The target was a zeta toxin family protein from Pseudomonadota.

Target sequence: MTRLWVIAGPNGAGKSSLTRRYISLLTRLHVINPDTIAANLAGGGRFTADQAARAGRVALKEQRLYLAERRSFAVETTLTGQAPLRLLTTARDVGYKTSLVYVGLDDVGLSLARVAARVSAGGHDIPPADILRRFDRSMANLHRALPLVDRLWLFDNSRDRWRLILRTEGRHLRFASPDLPRWAADIVTGYRR

Starting minibinder sequence: MKDKPLTKKQQKKMKKAFKKFKKEKKEENPELDDDDALELFITLMFVYPDHPVAKKINKKLNE

Modelled complex:
């Protein structure tokens, strides 16, 4: 079975930790991650905005190659542009089983603070205006992605530990948390009706 | 918060723990696929860290 996993969420949500700890480590899926590509372009460390932009283009080319060859893969994305929505649509149209894991935050301030901490530890900086814009766009695109995927996991990382909020298969509700973060409430309600 | 990368030793232990967990879950329910087993493991480790199985795995990771 040919599989596509999209690991998504706003900057600082923790998607890279989930990807490294579980997807990359416990499966044989190749992970396409623009930040990893950018770091490699920069020689293994901090990278410039130009290197990040080049890494984005390399990531899209890699996705197209894997789709053309019908190979299973994973993508890490903020879910902010049209490309991840087109990827999900195209992959399903050509027979992939699509899974979306979204890690959400209730407060964009958490995204700002966690990116700032990452930068202090040597990671890539993101202008605050971009973080704010991507946060809103990520949530809007999550709503648009829901009908495009075969499996959905919503995690919340607003608190001191991760919480599973919602798990679905198609339109079938497999799990819903009784304690919903603000960002997920409308989505979960939509599956209960 | 568990934001730090796992060491190579911890990675090896995590792989072993998942392989054992997956085998046990598939024996209990042969209809489980690998994606189901992975989701159950993620849920166990992230959502239910106080569960005895999760505590045992986390203790071994930190030895």

Every structure and outcome here reflects a computed view of the interface rather than a laboratory measurement.

## Variant 1: D50L

Carrying D50L, the binder was predicted to bind like its parent, the starting design. Neither aspartate nor leucine at this loop position kept a steady contact with the target. Binder F41 and M45 lost their packing against target Y22, and binder F46 against target L18, at no evident cost. The substitution was not kept.

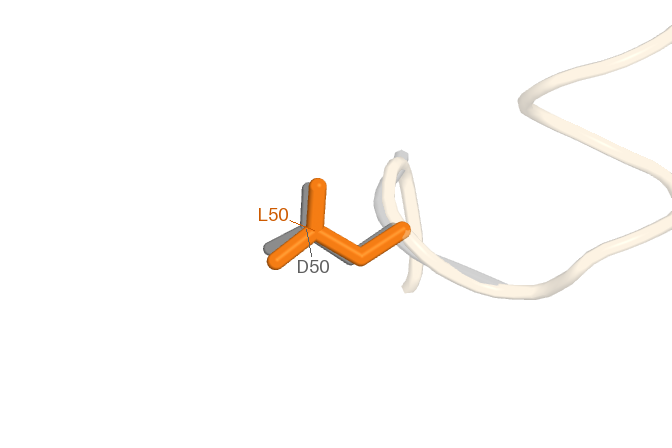
D50L, with the old binder overlaid on the new pose, the old side chain gray and the new one orange; target residues, blue in close-ups, are too distant to appear. Throughout, dashed lines are the polar contacts of just the one model drawn; the discussion ignores those that don't recur across predictions.

## Variant 2: L6Y

In the modelled complex, L6Y was an affinity-neutral change. Leucine in the binder's N-terminal loop rested against target R21, and tyrosine did the same, suggesting that either could cover the arginine's nonpolar stem. Contacts appeared elsewhere with target S17, L18 and R20, but the parent was retained.

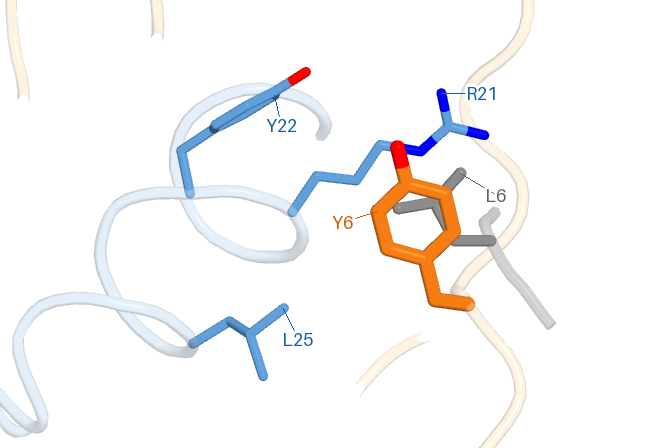
L6Y beside target R21, Y22 and L25.

## Variant 3: M14L

The M14L variant's predicted affinity for the target was maintained. Methionine in binder helix 1 lay against target R21 and L25, whereas leucine met Y22 and L25. This patch apparently accepted either a flexible or a branched hydrophobic side chain. Methionine stayed.

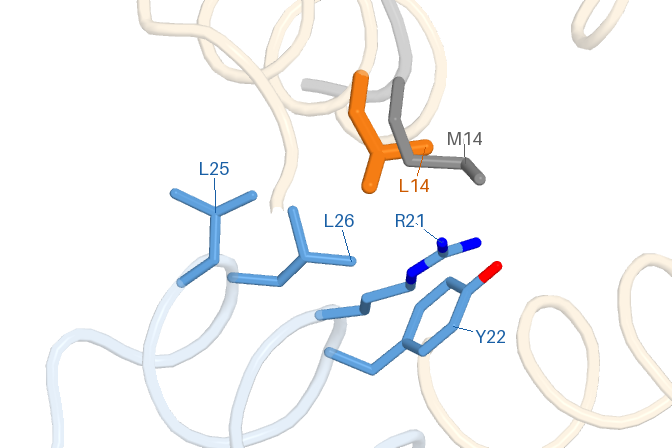
M14L with target R21, Y22, L25 and L26.

## Variant 4: M1W

The computed consequence of M1W was preserved binding. The binder's first residue only grazed target R114, R159, D160 and R161 as methionine, and N157 and W162 as tryptophan. The larger ring seemed to find nowhere to bury itself, and it was not adopted.

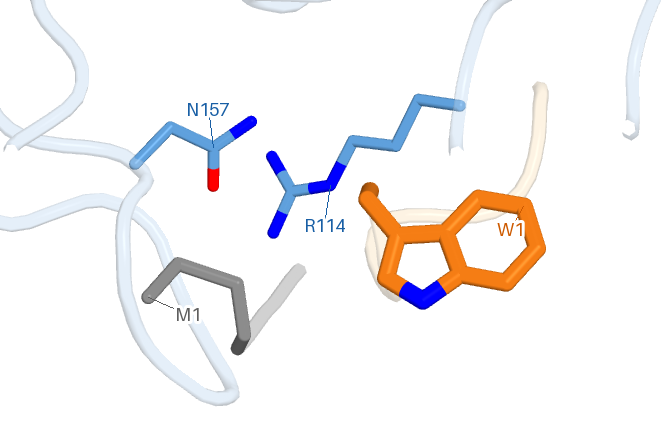
M1W near target R114 and N157, with the old binder overlaid on the new pose.

## Variant 5: L38N

Relative to the parent, the predicted binding outcome for L38N was a large loss. Leucine in binder helix 2 had nestled against target W5, L26 and T27. With asparagine, the binder could not be placed reliably, so its new contacts were unknown. A polar amide, though similar in size, probably made a poor partner for this largely nonpolar surface. Leucine was retained.

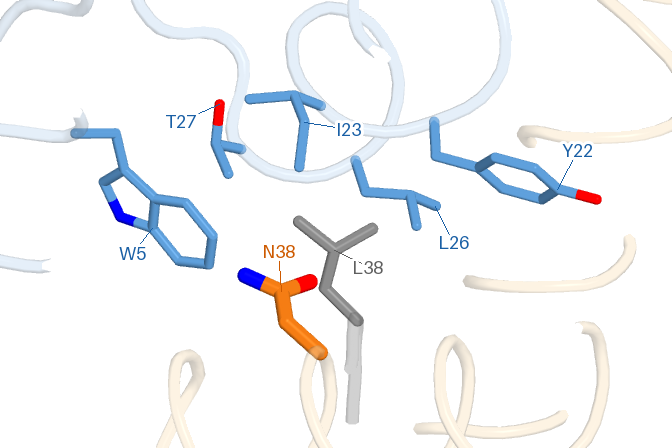
L38N among target W5, Y22, I23, L26 and T27.

## Variant 6: F18W

With F18W, the binder was expected to bind about as well as the parent. Phenylalanine in binder helix 1 leaned on target L26, and tryptophan preserved that contact. There was evidently room for a larger aromatic ring, but it gained no new partner, and the parent stood.

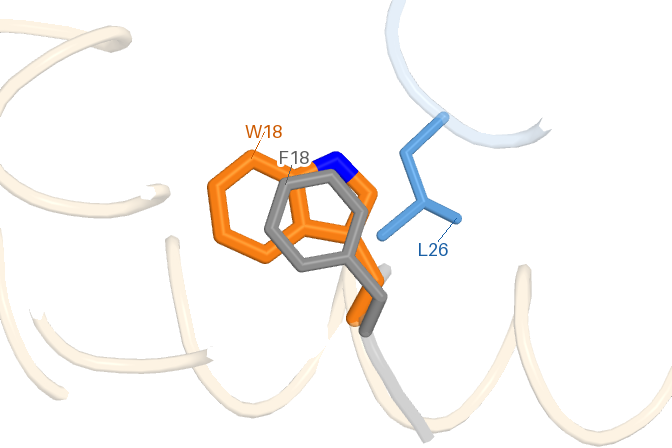
F18W next to target L26.

## Variant 7: F18V

For the modelled complex, F18V was a strongly affinity-reducing change. Where phenylalanine had met target L26, valine left the binder without a dependable placement and was rejected. Since tryptophan was tolerated, the position probably needed a large side chain to reach the target. Valine is short, and its branching near the backbone also suits helices less well.

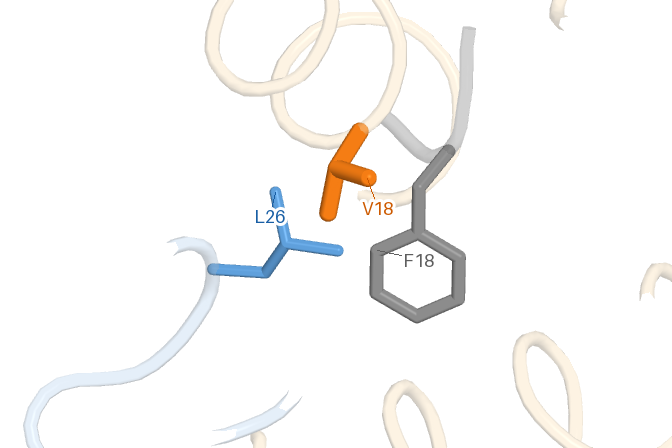
F18V with target L26.

## Variant 8: Q11F

The Q11F variant's predicted affinity decreased sharply. Glutamine in binder helix 1 had lain against target L25, and no trustworthy arrangement of the complex emerged with phenylalanine. A leucine neighbor might seem to invite a hydrophobic partner, but the rigid ring may not have fitted where the slender glutamine did. The parent kept Q11.

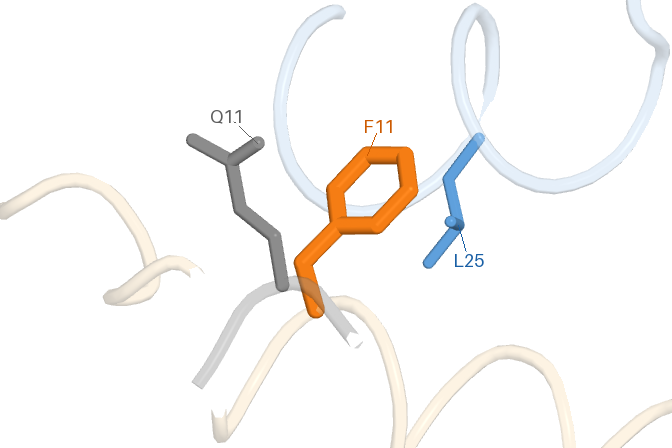
Q11F beside target L25.

## Variant 9: T43W

The predicted consequence of T43W was weakened binding. Threonine in binder helix 2 had no persistent target contact, and tryptophan merely brushed target W153. These contacts did not explain the loss, although so bulky a residue may have been hard to accommodate beside the helix's binding face. It was not carried forward.

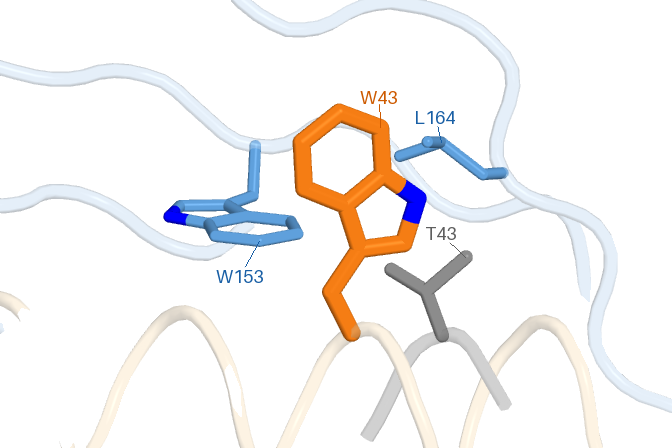
T43W near target W153 and L164.

## Variant 10: K2Q

Against the parent, the computed binding outcome for K2Q was a wash. Lysine in the binder's N-terminal loop skimmed target S17, while glutamine made a backbone hydrogen bond to target R21. An exposed hydrogen bond competes with water, which may be why it added little. The parent was unchanged.

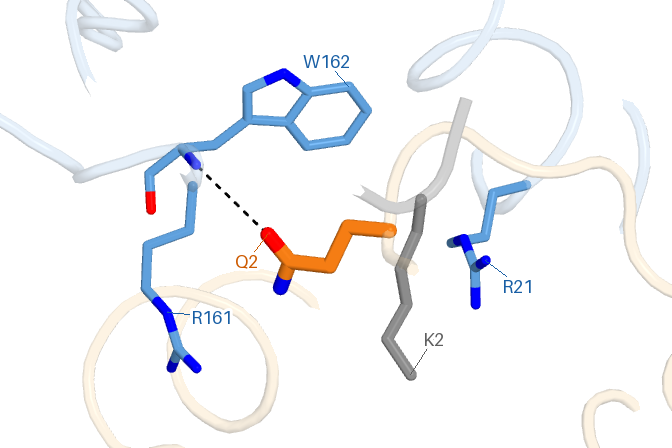
K2Q with target R21, R161 and W162.

## Variant 11: E39M

Carrying E39M, the binder was predicted to bind far better than the parent. Glutamate in binder helix 2 had touched target W153 and formed a salt bridge with target R167. Methionine gave up the bridge and settled against W5, V101, W153 and F155 on the target's strands. Its flexible, uncharged side chain probably suited this hydrophobic cluster much better than a carboxylate, which is costly to remove from water.

Nearby, binder I42, T43 and F46 gained contacts with target L18, L164 and S17, respectively, while binder V47 left target L164. This variant became the parent.

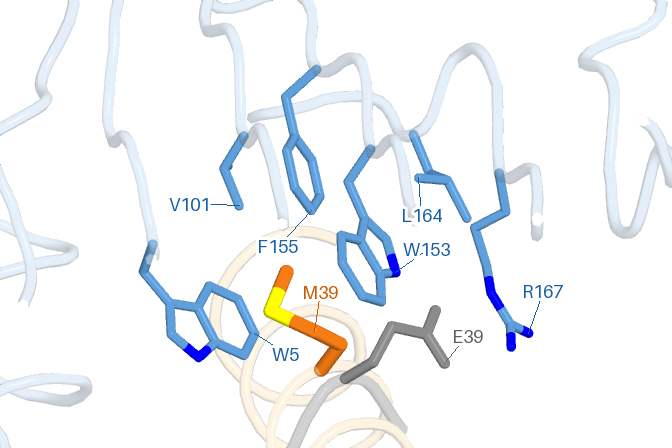
E39M among target W5, V101, W153, F155, L164 and R167.

## Variant 12: D50E

In the modelled complex, D50E was neutral for affinity. In the new parent, binder loop residue D50 formed a salt bridge with target R161, whereas the longer glutamate held no lasting contact. Binder D3 gained a hydrogen bond to target S17, so the bridge was perhaps either minor or compensated. Aspartate stayed.

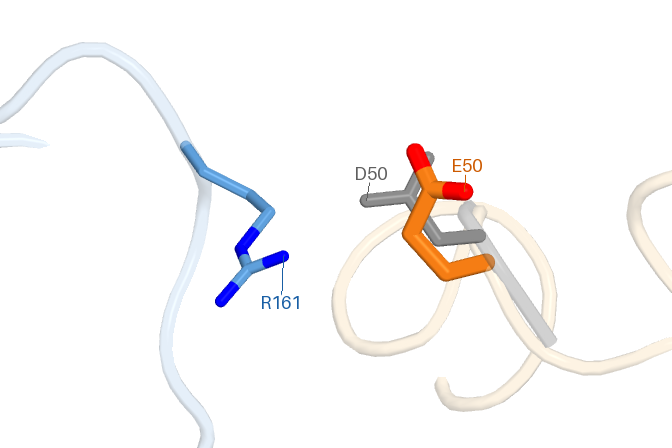
D50E near target R161.

## Variant 13: V47M

The V47M variant's computed affinity decreased. Valine in binder helix 2 sat against target F155, W162 and R163 in this parent. Methionine kept R163 and reached target L164 but lost the aromatic partners, and binder K2 lost a backbone hydrogen bond to target R21. The compact valine apparently fitted those rings better, and it was retained.

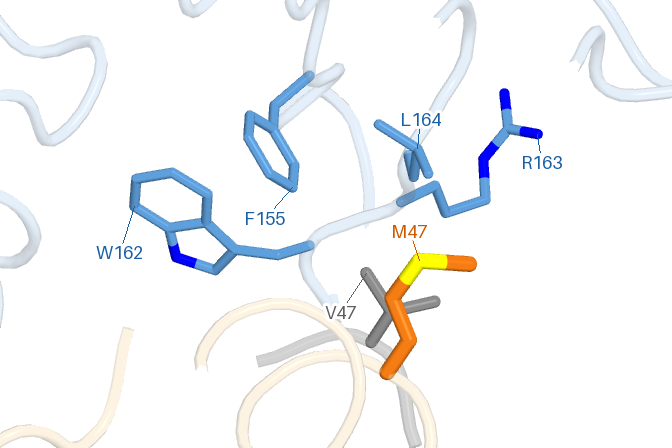
V47M with target F155, W162, R163 and L164.

## Variant 14: P5K

The expected consequence of P5K was preserved binding. Neither the rigid proline nor the flexible, charged lysine engaged the target steadily from this binder loop position. The backbone hydrogen bond between binder K2 and target R21 disappeared here too, suggesting that it mattered little. The substitution was set aside.

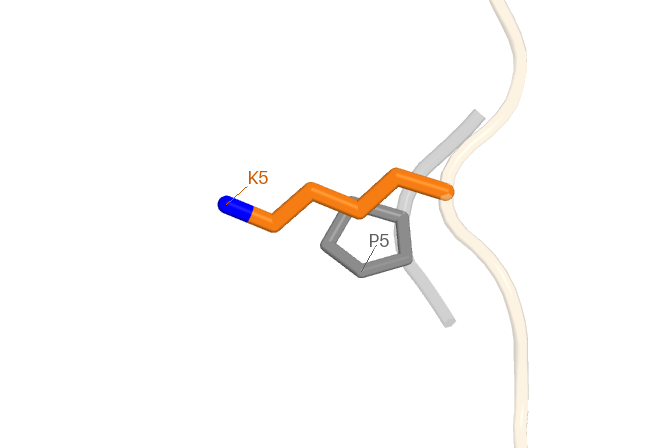
P5K, with no target residue near enough to be shown.

## Variant 15: M1W

Compared with the parent containing M39, the predicted outcome for M1W was essentially a tie. The binder's terminal methionine lightly touched target R21, and tryptophan found no stable partner. As before, added bulk at this probably mobile chain end brought no benefit and was not kept.

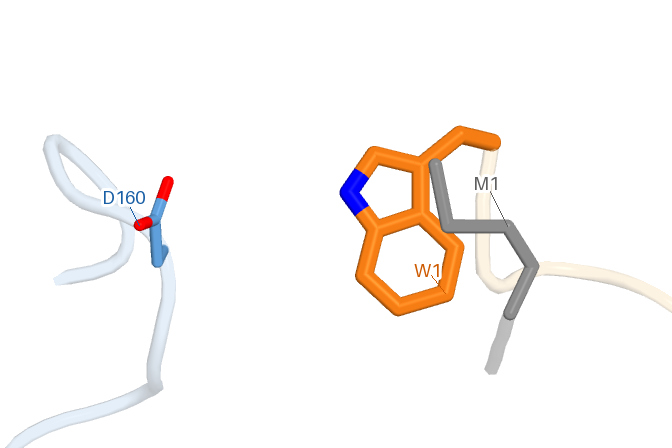
M1W near target D160, with the old binder superimposed on the new pose.

## Variant 16: D35E

With D35E, the binder was modelled as binding like the parent. Aspartate in binder helix 2 lay against target R3 and W5 and paired with the charge of R3. Glutamate kept these interactions, adding a salt bridge to target R151 and a hydrogen bond to W5. Binder D33 also switched its salt bridge from target K97 to R3. Either acid seemed adequate for this basic patch, and D35 remained.

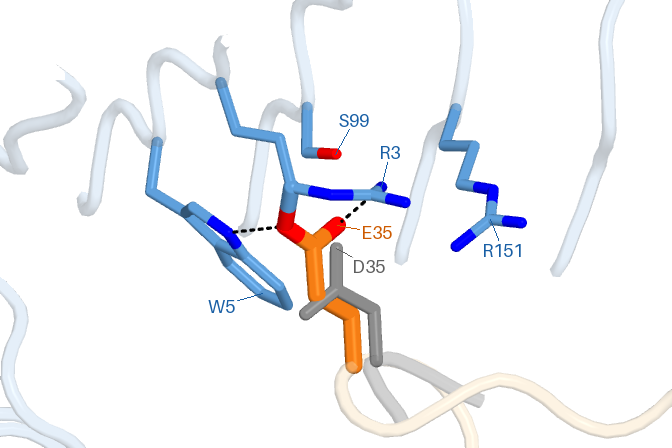
D35E beside target R3, W5, S99 and R151.

## Variant 17: K4D

The K4D variant's predicted affinity held steady. Both residues at this binder loop position made a backbone hydrogen bond to target R21. An interaction through the main chain can be indifferent to side-chain identity, which plausibly explained why reversing the charge mattered so little. Lysine was kept.

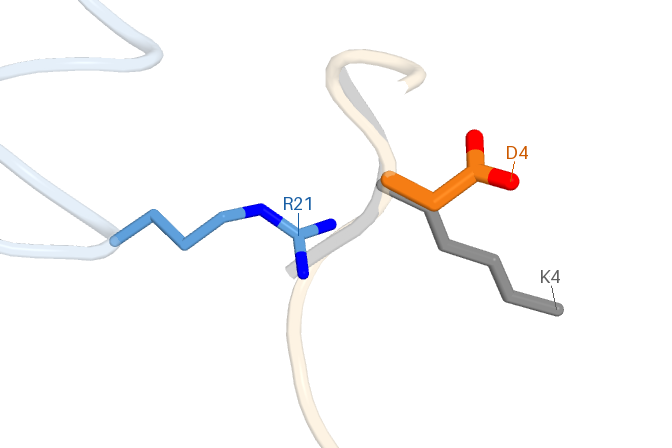
K4D next to target R21.

## Variant 18: D36Q

The computed consequence of D36Q was strengthened binding. Aspartate in binder helix 2 had formed a salt bridge with target R151. Glutamine instead lay along that arginine and hydrogen-bonded to target E169, while binder D33 lost its bridge to target K97. A neutral amide probably suited a site bearing both charges, where an acid could be repelled by E169. The substitution was carried forward.

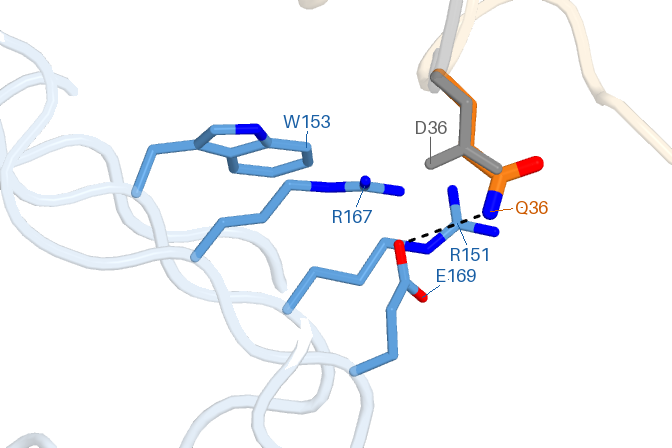
D36Q with target R151, W153, R167 and E169.

## The resulting design and the target's preferences

The best design overall combined E39M and D36Q, and was predicted to bind far better than the starting design.

Final sequence: MKDKPLTKKQQKKMKKAFKKFKKEKKEENPELDDDQALMLFITLMFVYPDHPVAKKINKKLNE

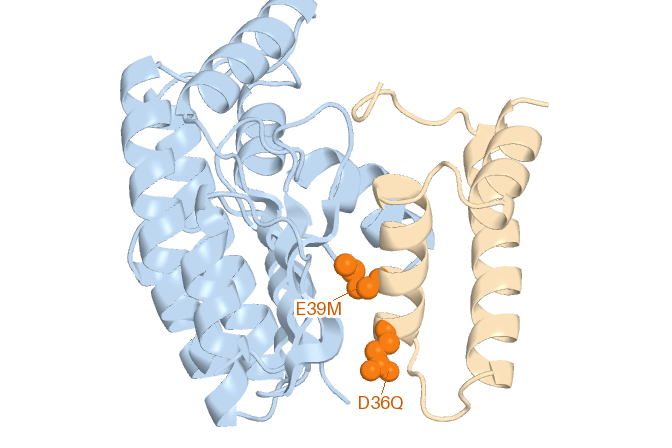
The whole final complex, with the target pale blue, the binder pale orange and the side chains that differ from the start as orange spheres.

The predictions favored a hydrophobic face on binder helix 2. It called for methionine at position 39 against target W5, V101, W153 and F155, leucine at 38 against target L26, and a compact valine at 47 beside target F155 and W162. Binder F41, I42, M45 and F46 gathered around target Y22, though they were never varied. At the polar edge, either acid served at binder position 35, and a neutral glutamine was preferred at 36.

On binder helix 1, facing target L25 and L26, the predictions favored a large aromatic residue at 18, methionine or leucine at 14, and glutamine over phenylalanine at 11. The loop substitutions made little difference. The choices to avoid, by the same predictions, were a polar residue at binder position 38, an acid at 39, a small side chain at 18, bulky rings at 11 or 43, and the longer methionine at 47.